Target: the carrier domain-containing protein from Chloroflexota, sequence MDRTKELTNFVESELAKGRKSNIKPDDDLLSEGIIDSLGILQLVSFIEEKFNIQVDDEDVVLENFQSIASLNNFLSAK
Starting binder, a nanobody, with each chain numbered straight through from its first residue: QVQLVESGGALVQPGGSLRLSCAASGFTGFILEARWYRQAPGKEREWVAGMRLLRGTTSYEDSVKGRFTISRDDARNTVYLQMNSLKPEDTAVYYCNVRILREYWGQGTQVTVSS

Structure prediction before any mutation:
């Protein structure tokens, strides 16, 4: 299941709050400062609520949260 | 499993300094927040300082502002509390708290400020 559009919309509107638009799937969300610690917590809440997917502590790693594409791949494996 | 080990607590005279350490191990995810709490005898545990590890935002309880500094060493996955100008009122057991999605607590380290 491809959730790229929904994840991108959430990150742009709720986490970046107009500071960054047109986020591409491979853009680095962490090193470019698009999301921070609070952003990851909010993103996980969105994922659990919107997609009914449980995210655990061991899932909160760079390779899953670095980009929209990485996150979509992680969620698809769930 | 996640383990937190606090160290650095000691007996110190008023006006002295201590550095507390909280070494975190046994986890695979990012620590997103780190906090220090303290509990004096007969009192409830109270928040002292906090840090968001992505982007480095720090915050402090009013009575410790300017005296205490929370910091981290990314290479050692360790959180510190530098405590300067210590007062008898700072006497307490100090607890490290870290958060990935869930919170984890250490067992505490005793700080005693007394002449």

Every structure here is a computed model, and whether an edit helps, hurts or leaves binding unchanged was also judged by computation, not measured in a laboratory.

## Trial 1: I100L

Assuming the I100L variant of the starting design were built, would it beat that design, the first incumbent, at binding the target? Residue 100 is in CDR3, the binder's third binding loop.

Result: Probably not; it is predicted to fall far short, so the incumbent stays. In the incumbent, the binder's I100 packs against the target's D57 and V60. With L100, the model cannot place the binder with confidence, so there are no new contacts to compare. Leucine is as greasy as isoleucine and the same size, but its branch sits elsewhere. The shape of the side chain may therefore matter here, though that is only an inference.

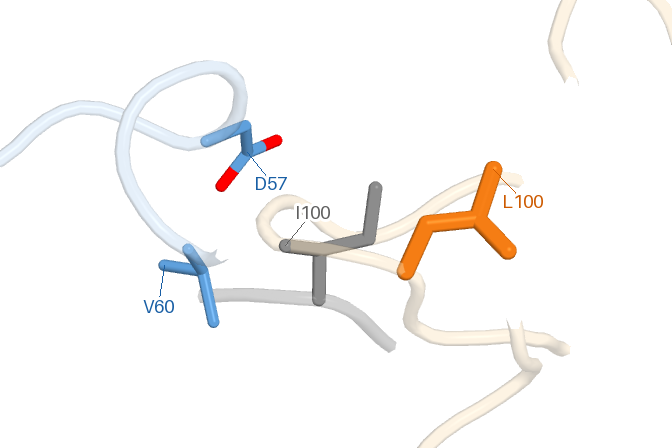
I100L laid onto the earlier design's pose, with the old side chain in gray, the new one in orange and target residues D57 and V60 in blue. Only one of the repeated predictions is pictured each time, with dashes for its possible hydrogen bonds; the text follows the consensus of the predictions, so the two can differ.

## Trial 2: F30I and I100V

Could F30I, in CDR1, together with I100V, in CDR3, cost the binder some of its grip on the target?

Result: Yes, the grip is predicted to loosen, and by a large margin. The incumbent is unchanged. Its F30 lies against the target's L30, V60, V61 and L62, and shares a backbone-to-backbone hydrogen bond with V60. Its I100 covers D57 and V60. The variant has no trustworthy pose, so the fate of these contacts is unknown. Isoleucine is smaller than phenylalanine and may fill the greasy patch less well, but the two edits came together and neither can be singled out.

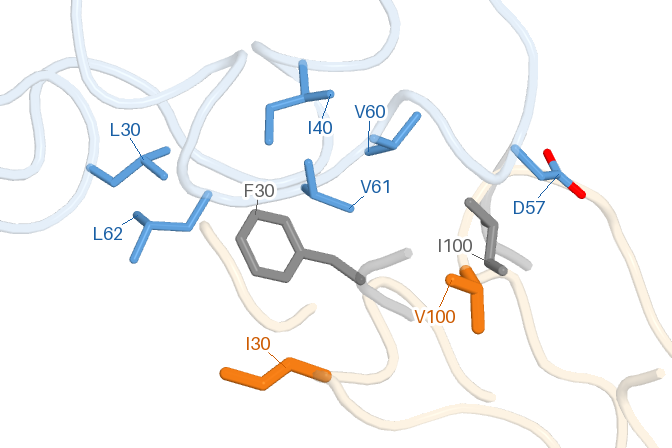
F30I and I100V laid onto the earlier design's pose, with target residues L30, I40, D57, V60, V61 and L62.

## Trial 3: G29R and R102N

Could you give a verdict on G29R, in CDR1, with R102N, in CDR3: a help, a hindrance, or neither for binding the target?

Result: A hindrance, and a large one by prediction; the incumbent stands. Its G29 only grazes the target's D57, V60 and V61. Its R102 packs on D57 and holds it with a backbone hydrogen bond. The pair of edits adds a positive charge at 29 and removes one at 102, both near the acidic D57. The model settles on no reliable pose, so the contacts do not explain the result.

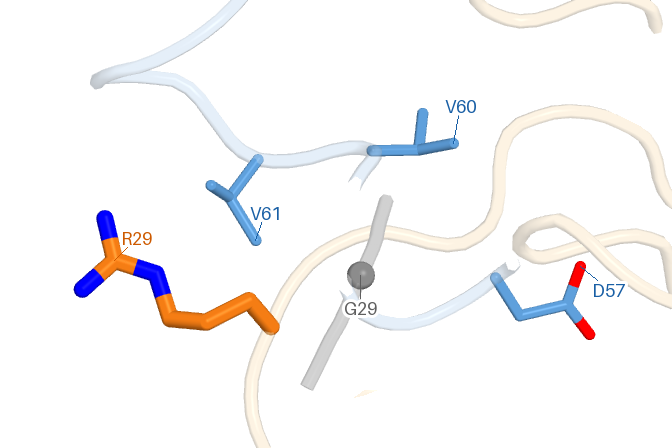
G29R laid onto the earlier design's pose, with target residues D57, V60 and V61.

## Trial 4: R52D

I am working through a panel of designs and would appreciate your view: does R52D, in CDR2, make the binder stick better to the target?

Result: Yes, it is predicted to improve binding, and D52 is carried forward in the new incumbent. The old R52 made only slight contact with the target's S37 and L38. D52 forms a hydrogen bond to S37, although it also sits near D36, which carries the same negative charge. As this is a single edit, the gain belongs to it. A likely reason is that the new polar contact with S37 outweighs the repulsion from D36.

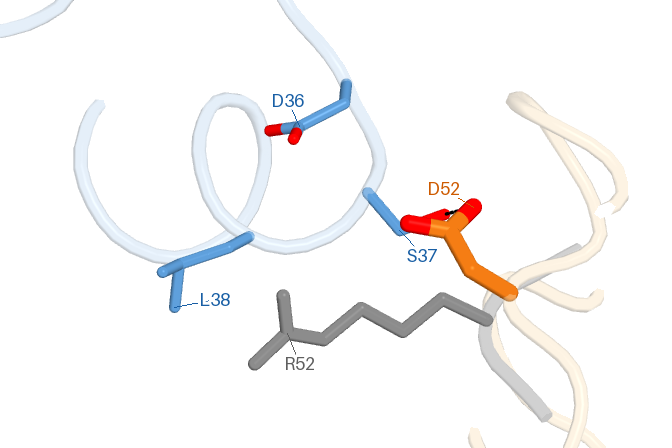
R52D, with target residues D36, S37 and L38.

## Trial 5: F30P and R55S

When you have a moment, how does the variant with F30P, in CDR1, and R55S, in CDR2, compare with the incumbent in its affinity for the target?

Result: It is predicted to fall far short, and neither edit is kept. F30 touches the target's L30, V60, V61 and L62 and has its backbone hydrogen bond with V60; P30 keeps only the contact with L62. R55 pairs its charge with D36, while S55 merely brushes it. D52 gains packing on D36, but Y104 loses its packing on D57. Proline is compact and has no backbone N–H to offer, which may contribute, but the edits are not separated.

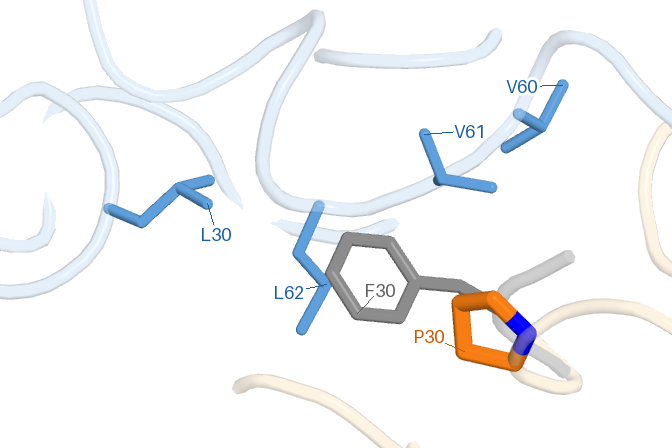
F30P, with target residues L30, V60, V61 and L62.

## Trial 6: L32I and Y104F

Assuming the variant with L32I, in CDR1, and Y104F, in CDR3, were built, would it beat the incumbent at binding the target?

Result: Probably not; the prediction is much worse, and the incumbent remains. Its L32 packs on the target's S37, I40 and L41, with a backbone hydrogen bond to S37. Its Y104 packs on D57 and hydrogen-bonds to it. Phenylalanine lacks tyrosine's hydroxyl, so a lost polar contact with D57 is one possible cause. The variant has no dependable pose to confirm this, and L32I could be equally to blame.

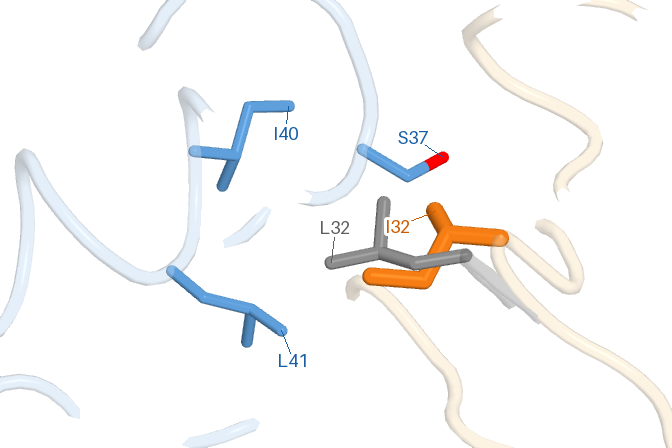
L32I laid onto the earlier design's pose, with target residues S37, I40 and L41.

## Trial 7: I100L

Could I100L, now tried on the incumbent that carries D52, cost the binder some of its grip on the target?

Result: Yes, the grip is again predicted to loosen greatly, and I100 stays. This time there is a pose to read. L100 still packs on the target's D57 but no longer on V60, and the binder's L54 loses its contact with I40. The edit stands alone, so the loss is its own. It seems that greasiness is not enough here and that the side chain's shape counts too.

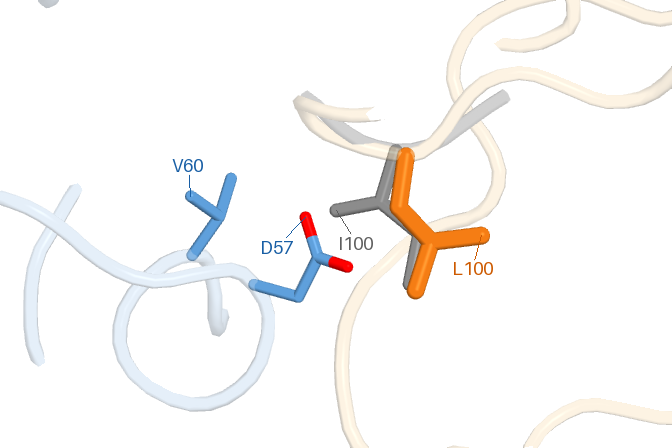
I100L, with target residues D57 and V60.

## Trial 8: F30M and I100V

Could you give your verdict on F30M, in CDR1, with I100V, in CDR3: a help, a hindrance, or neither for binding the target?

Result: A help, by prediction, and both edits enter the new incumbent. M30 keeps the backbone hydrogen bond with the target's V60 and the packing on V60, V61 and L62, giving up only L30. V100 keeps both of I100's contacts, D57 and V60. Methionine is greasy and flexible, so it may fit this patch well. Still, the contact lists show little that is new, and the gain belongs to the pair.

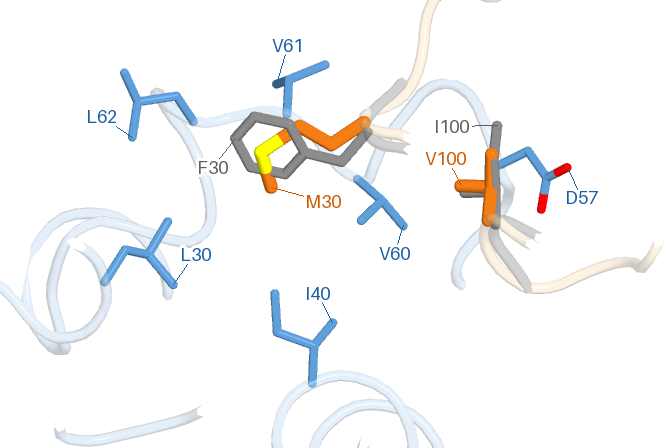
F30M and I100V, with target residues L30, I40, D57, V60, V61 and L62.

## Trial 9: T28Y and D52T

Here is another from the panel: does T28Y, in CDR1, with D52T, in CDR2, make the binder stick better to the target?

Result: No, it is predicted to make binding much worse, so T28 and D52 stay. Residue 28 packs on the target's E58 before and after. D52 has hydrogen bonds to S37, including one to its backbone; T52 keeps only packing on S37. The whole pose shifts, and the binder's L101 loses its packing on D57. The missing hydrogen bonds are a plausible reason, though T28Y may share in the loss.

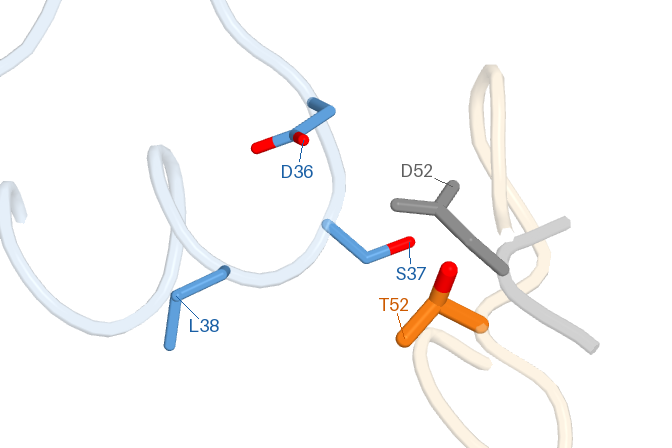
D52T, with target residues D36, S37 and L38.

## Trial 10: E33L and R55S

When you have a moment, how does the variant with E33L, in CDR1, and R55S, in CDR2, compare with the incumbent in its affinity for the target?

Result: It is predicted to outperform the incumbent, and both edits are carried forward. E33 hardly met the target's S37 and L41, whereas L33 packs on S37, L38 and L41. R55 gives up its packing on D36 and its hydrogen bond to the backbone of G33, leaving S55 with only a glancing contact. Meanwhile D52 packs on D36, and L54 gains a backbone hydrogen bond to S37. A greasy side chain plausibly suits L38 and L41 better than a charged one, but the edits came as a pair.

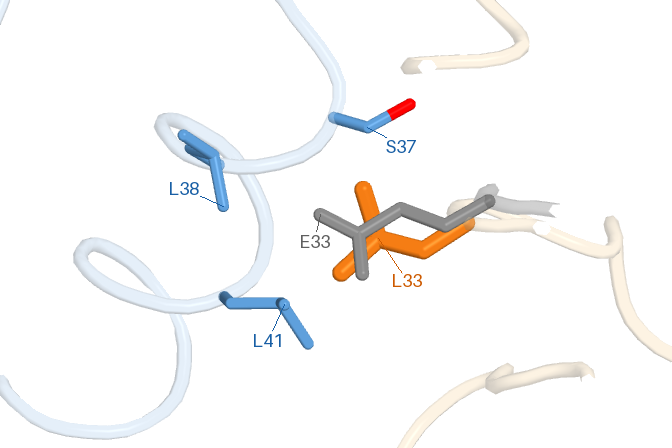
E33L, with target residues S37, L38 and L41.

## Trial 11: G29Y and R99Y

Assuming the variant with G29Y, in CDR1, and R99Y, in CDR3, were built, would it beat the incumbent at binding the target?

Result: Probably not; it is predicted to be worse, and the incumbent holds. Y29 gains packing on the target's D57 and E58, and residue 99 packs on L41 either way. Elsewhere, M30 loses L62, L33 loses L41, and R102 swaps its backbone hydrogen bond to D57 for a salt bridge. The bulk added at 29 may disturb its neighbours, but the edits are not separated.

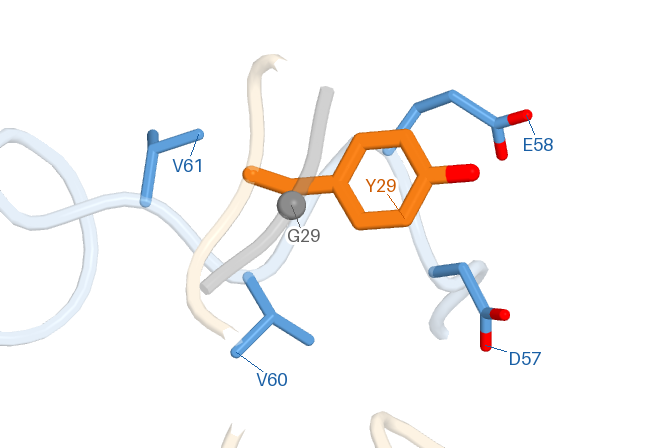
G29Y, with target residues D57, E58, V60 and V61.

## Trial 12: G29R and S55V

Could G29R, in CDR1, with S55V, in CDR2, cost the binder some of its grip on the target?

Result: Yes, the grip is predicted to loosen, and neither edit is kept. On paper both add contacts: R29 forms a salt bridge with the target's D57 and packs on it and E58, and V55 packs on D36. Yet L33 loses L41, while D52 and L54 both lose D36. The new contacts perhaps come at the expense of established ones; which edit is responsible is unclear.

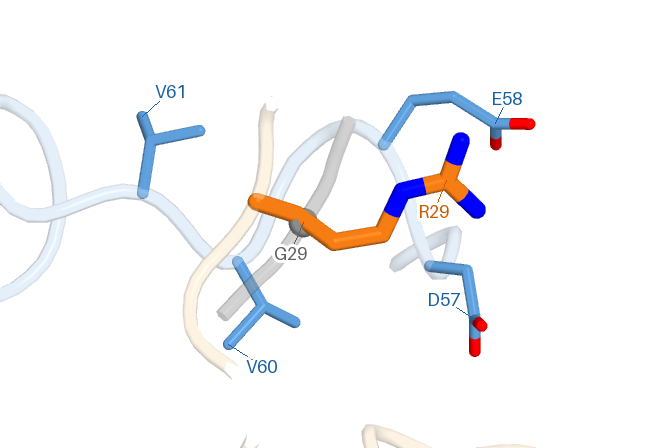
G29R, with target residues D57, E58, V60 and V61.

## Trial 13: M30L and V100H

What is your verdict on M30L, in CDR1, with V100H, in CDR3: a help, a hindrance, or neither for binding the target?

Result: A hindrance, and a large one by prediction; M30 and V100 remain. L30 reproduces every listed contact of M30. H100 keeps the target's D57 but loses V60. L33 also loses L41, L54 loses D36, and L101 loses its backbone hydrogen bond to D57. Histidine is more polar than valine and may suit V60 less well, which makes V100H the likelier culprit without proving it.

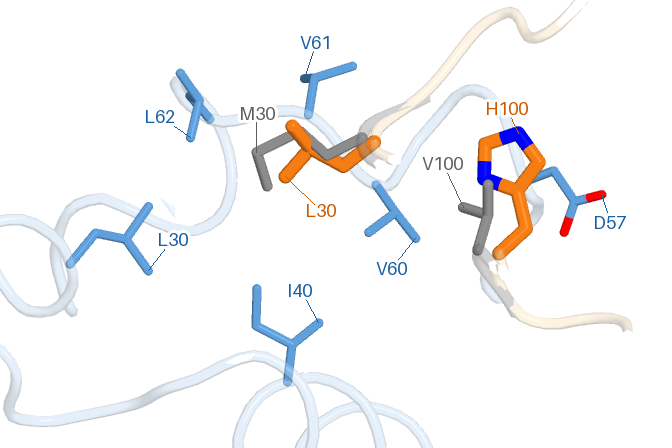
M30L and V100H, with target residues L30, I40, D57, V60, V61 and L62.

## Trial 14: M30D and L32V

Next in the panel: does the CDR1 pair M30D and L32V make the binder stick better to the target?

Result: No, binding is predicted to be much worse, and the incumbent stays. D30 keeps the backbone hydrogen bond with the target's V60 and adds one to the backbone of L62, but loses the packing on V60 and V61 and sits near the like-charged E63. V32 keeps S37 but loses I40, L41 and V60. L33 and D52 lose contacts too. A charge in a greasy patch and a shorter side chain could both contribute.

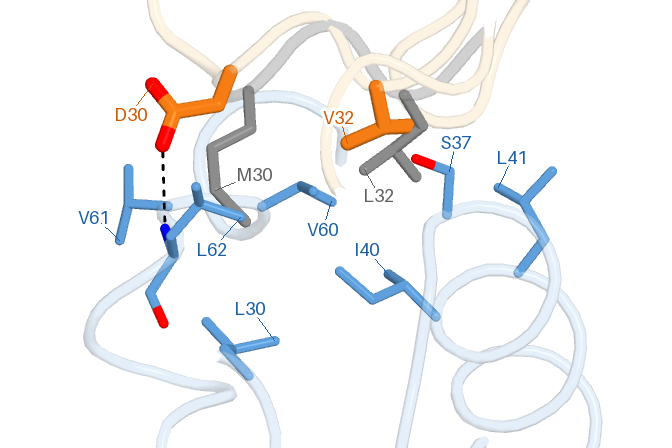
M30D and L32V, with target residues L30, S37, I40, L41, V60, V61 and L62.

## Trial 15: M30F and D52R

When you have a moment, how does the variant with M30F, in CDR1, and D52R, in CDR2, compare with the incumbent in its affinity for the target?

Result: It is predicted to fall far short, so M30 and D52 stay. F30 keeps all of M30's contacts and adds the target's L30. R52 forms a salt bridge with D36 and packs on L38, but D52's hydrogen bonds to S37 and to the backbone of S37 and L38 are gone. Their loss may outweigh the attraction between opposite charges, though the edits were not tested apart.

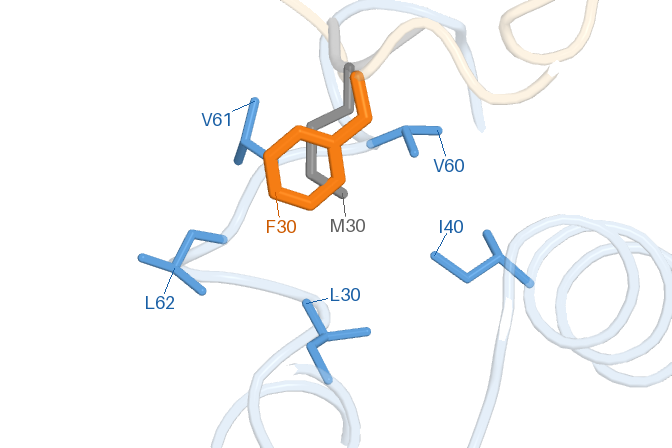
M30F, with target residues L30, I40, V60, V61 and L62.

## Trial 16: D52N and S55A

Assuming the variant with D52N and S55A, both in CDR2, were built, would it beat the incumbent at binding the target?

Result: Probably not; it is predicted to be worse, and neither edit is kept. N52 still packs on the target's S37 and hydrogen-bonds to it, but loses the packing on D36 and the hydrogen bonds to the backbone of S37 and L38. Residue 55 only grazes D36 in both designs. Removing the negative charge near D36 brings no predicted gain, perhaps because D52's wider set of hydrogen bonds matters more.

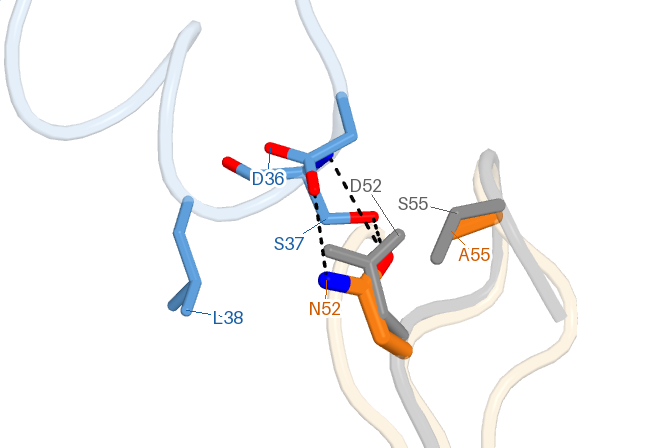
D52N and S55A, with target residues D36, S37 and L38.

## What this target wants from a binder

The best design is the one from trial 10, which differs from the start by F30M, E33L, R52D, R55S and I100V. It is predicted to bind far better than the starting design.

Final design: QVQLVESGGALVQPGGSLRLSCAASGFTGMILLARWYRQAPGKEREWVAGMDLLSGTTSYEDSVKGRFTISRDDARNTVYLQMNSLKPEDTAVYYCNVRVLREYWGQGTQVTVSS

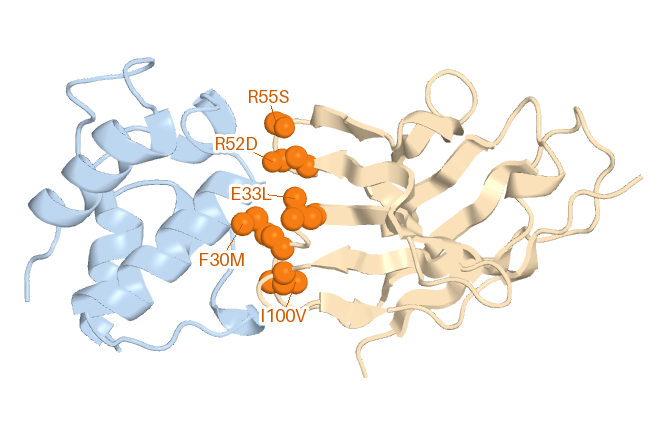
The whole final complex, with the target in pale blue, the binder in pale orange and the side chains that differ from the start as orange spheres.

The predictions favor a greasy CDR1. Position 30 faces the target's V60, V61 and L62, and methionine serves it in the best design; proline, isoleucine and aspartate there all appear in losing pairs. Leucine at 32 and 33 covers S37 and L41, with I40 reached from 32 and L38 from 33. Both replacements tried at 32, isoleucine and valine, lose, though always with a partner edit.

In CDR2, position 52 wants aspartate, hydrogen-bonded around S37. That gain was seen in isolation, and threonine, arginine and asparagine all lose in pairs. Position 55 is less clear, since serine appears in both a winning and a losing pair.

In CDR3, position 100 needs a compact greasy side chain against D57 and V60. Valine and isoleucine serve, while leucine alone fails twice. L54 in CDR2 and L101 in CDR3 were never varied, but their many contacts suggest leaving them alone. R102 and Y104 both hold D57, and the one edit tried at each belongs to a losing pair.

What to avoid, then, is charge in the greasy patch, bulk at G29, and any new contact, even a salt bridge, that costs established ones. The advice on G29 stays tentative, because every edit there came with another.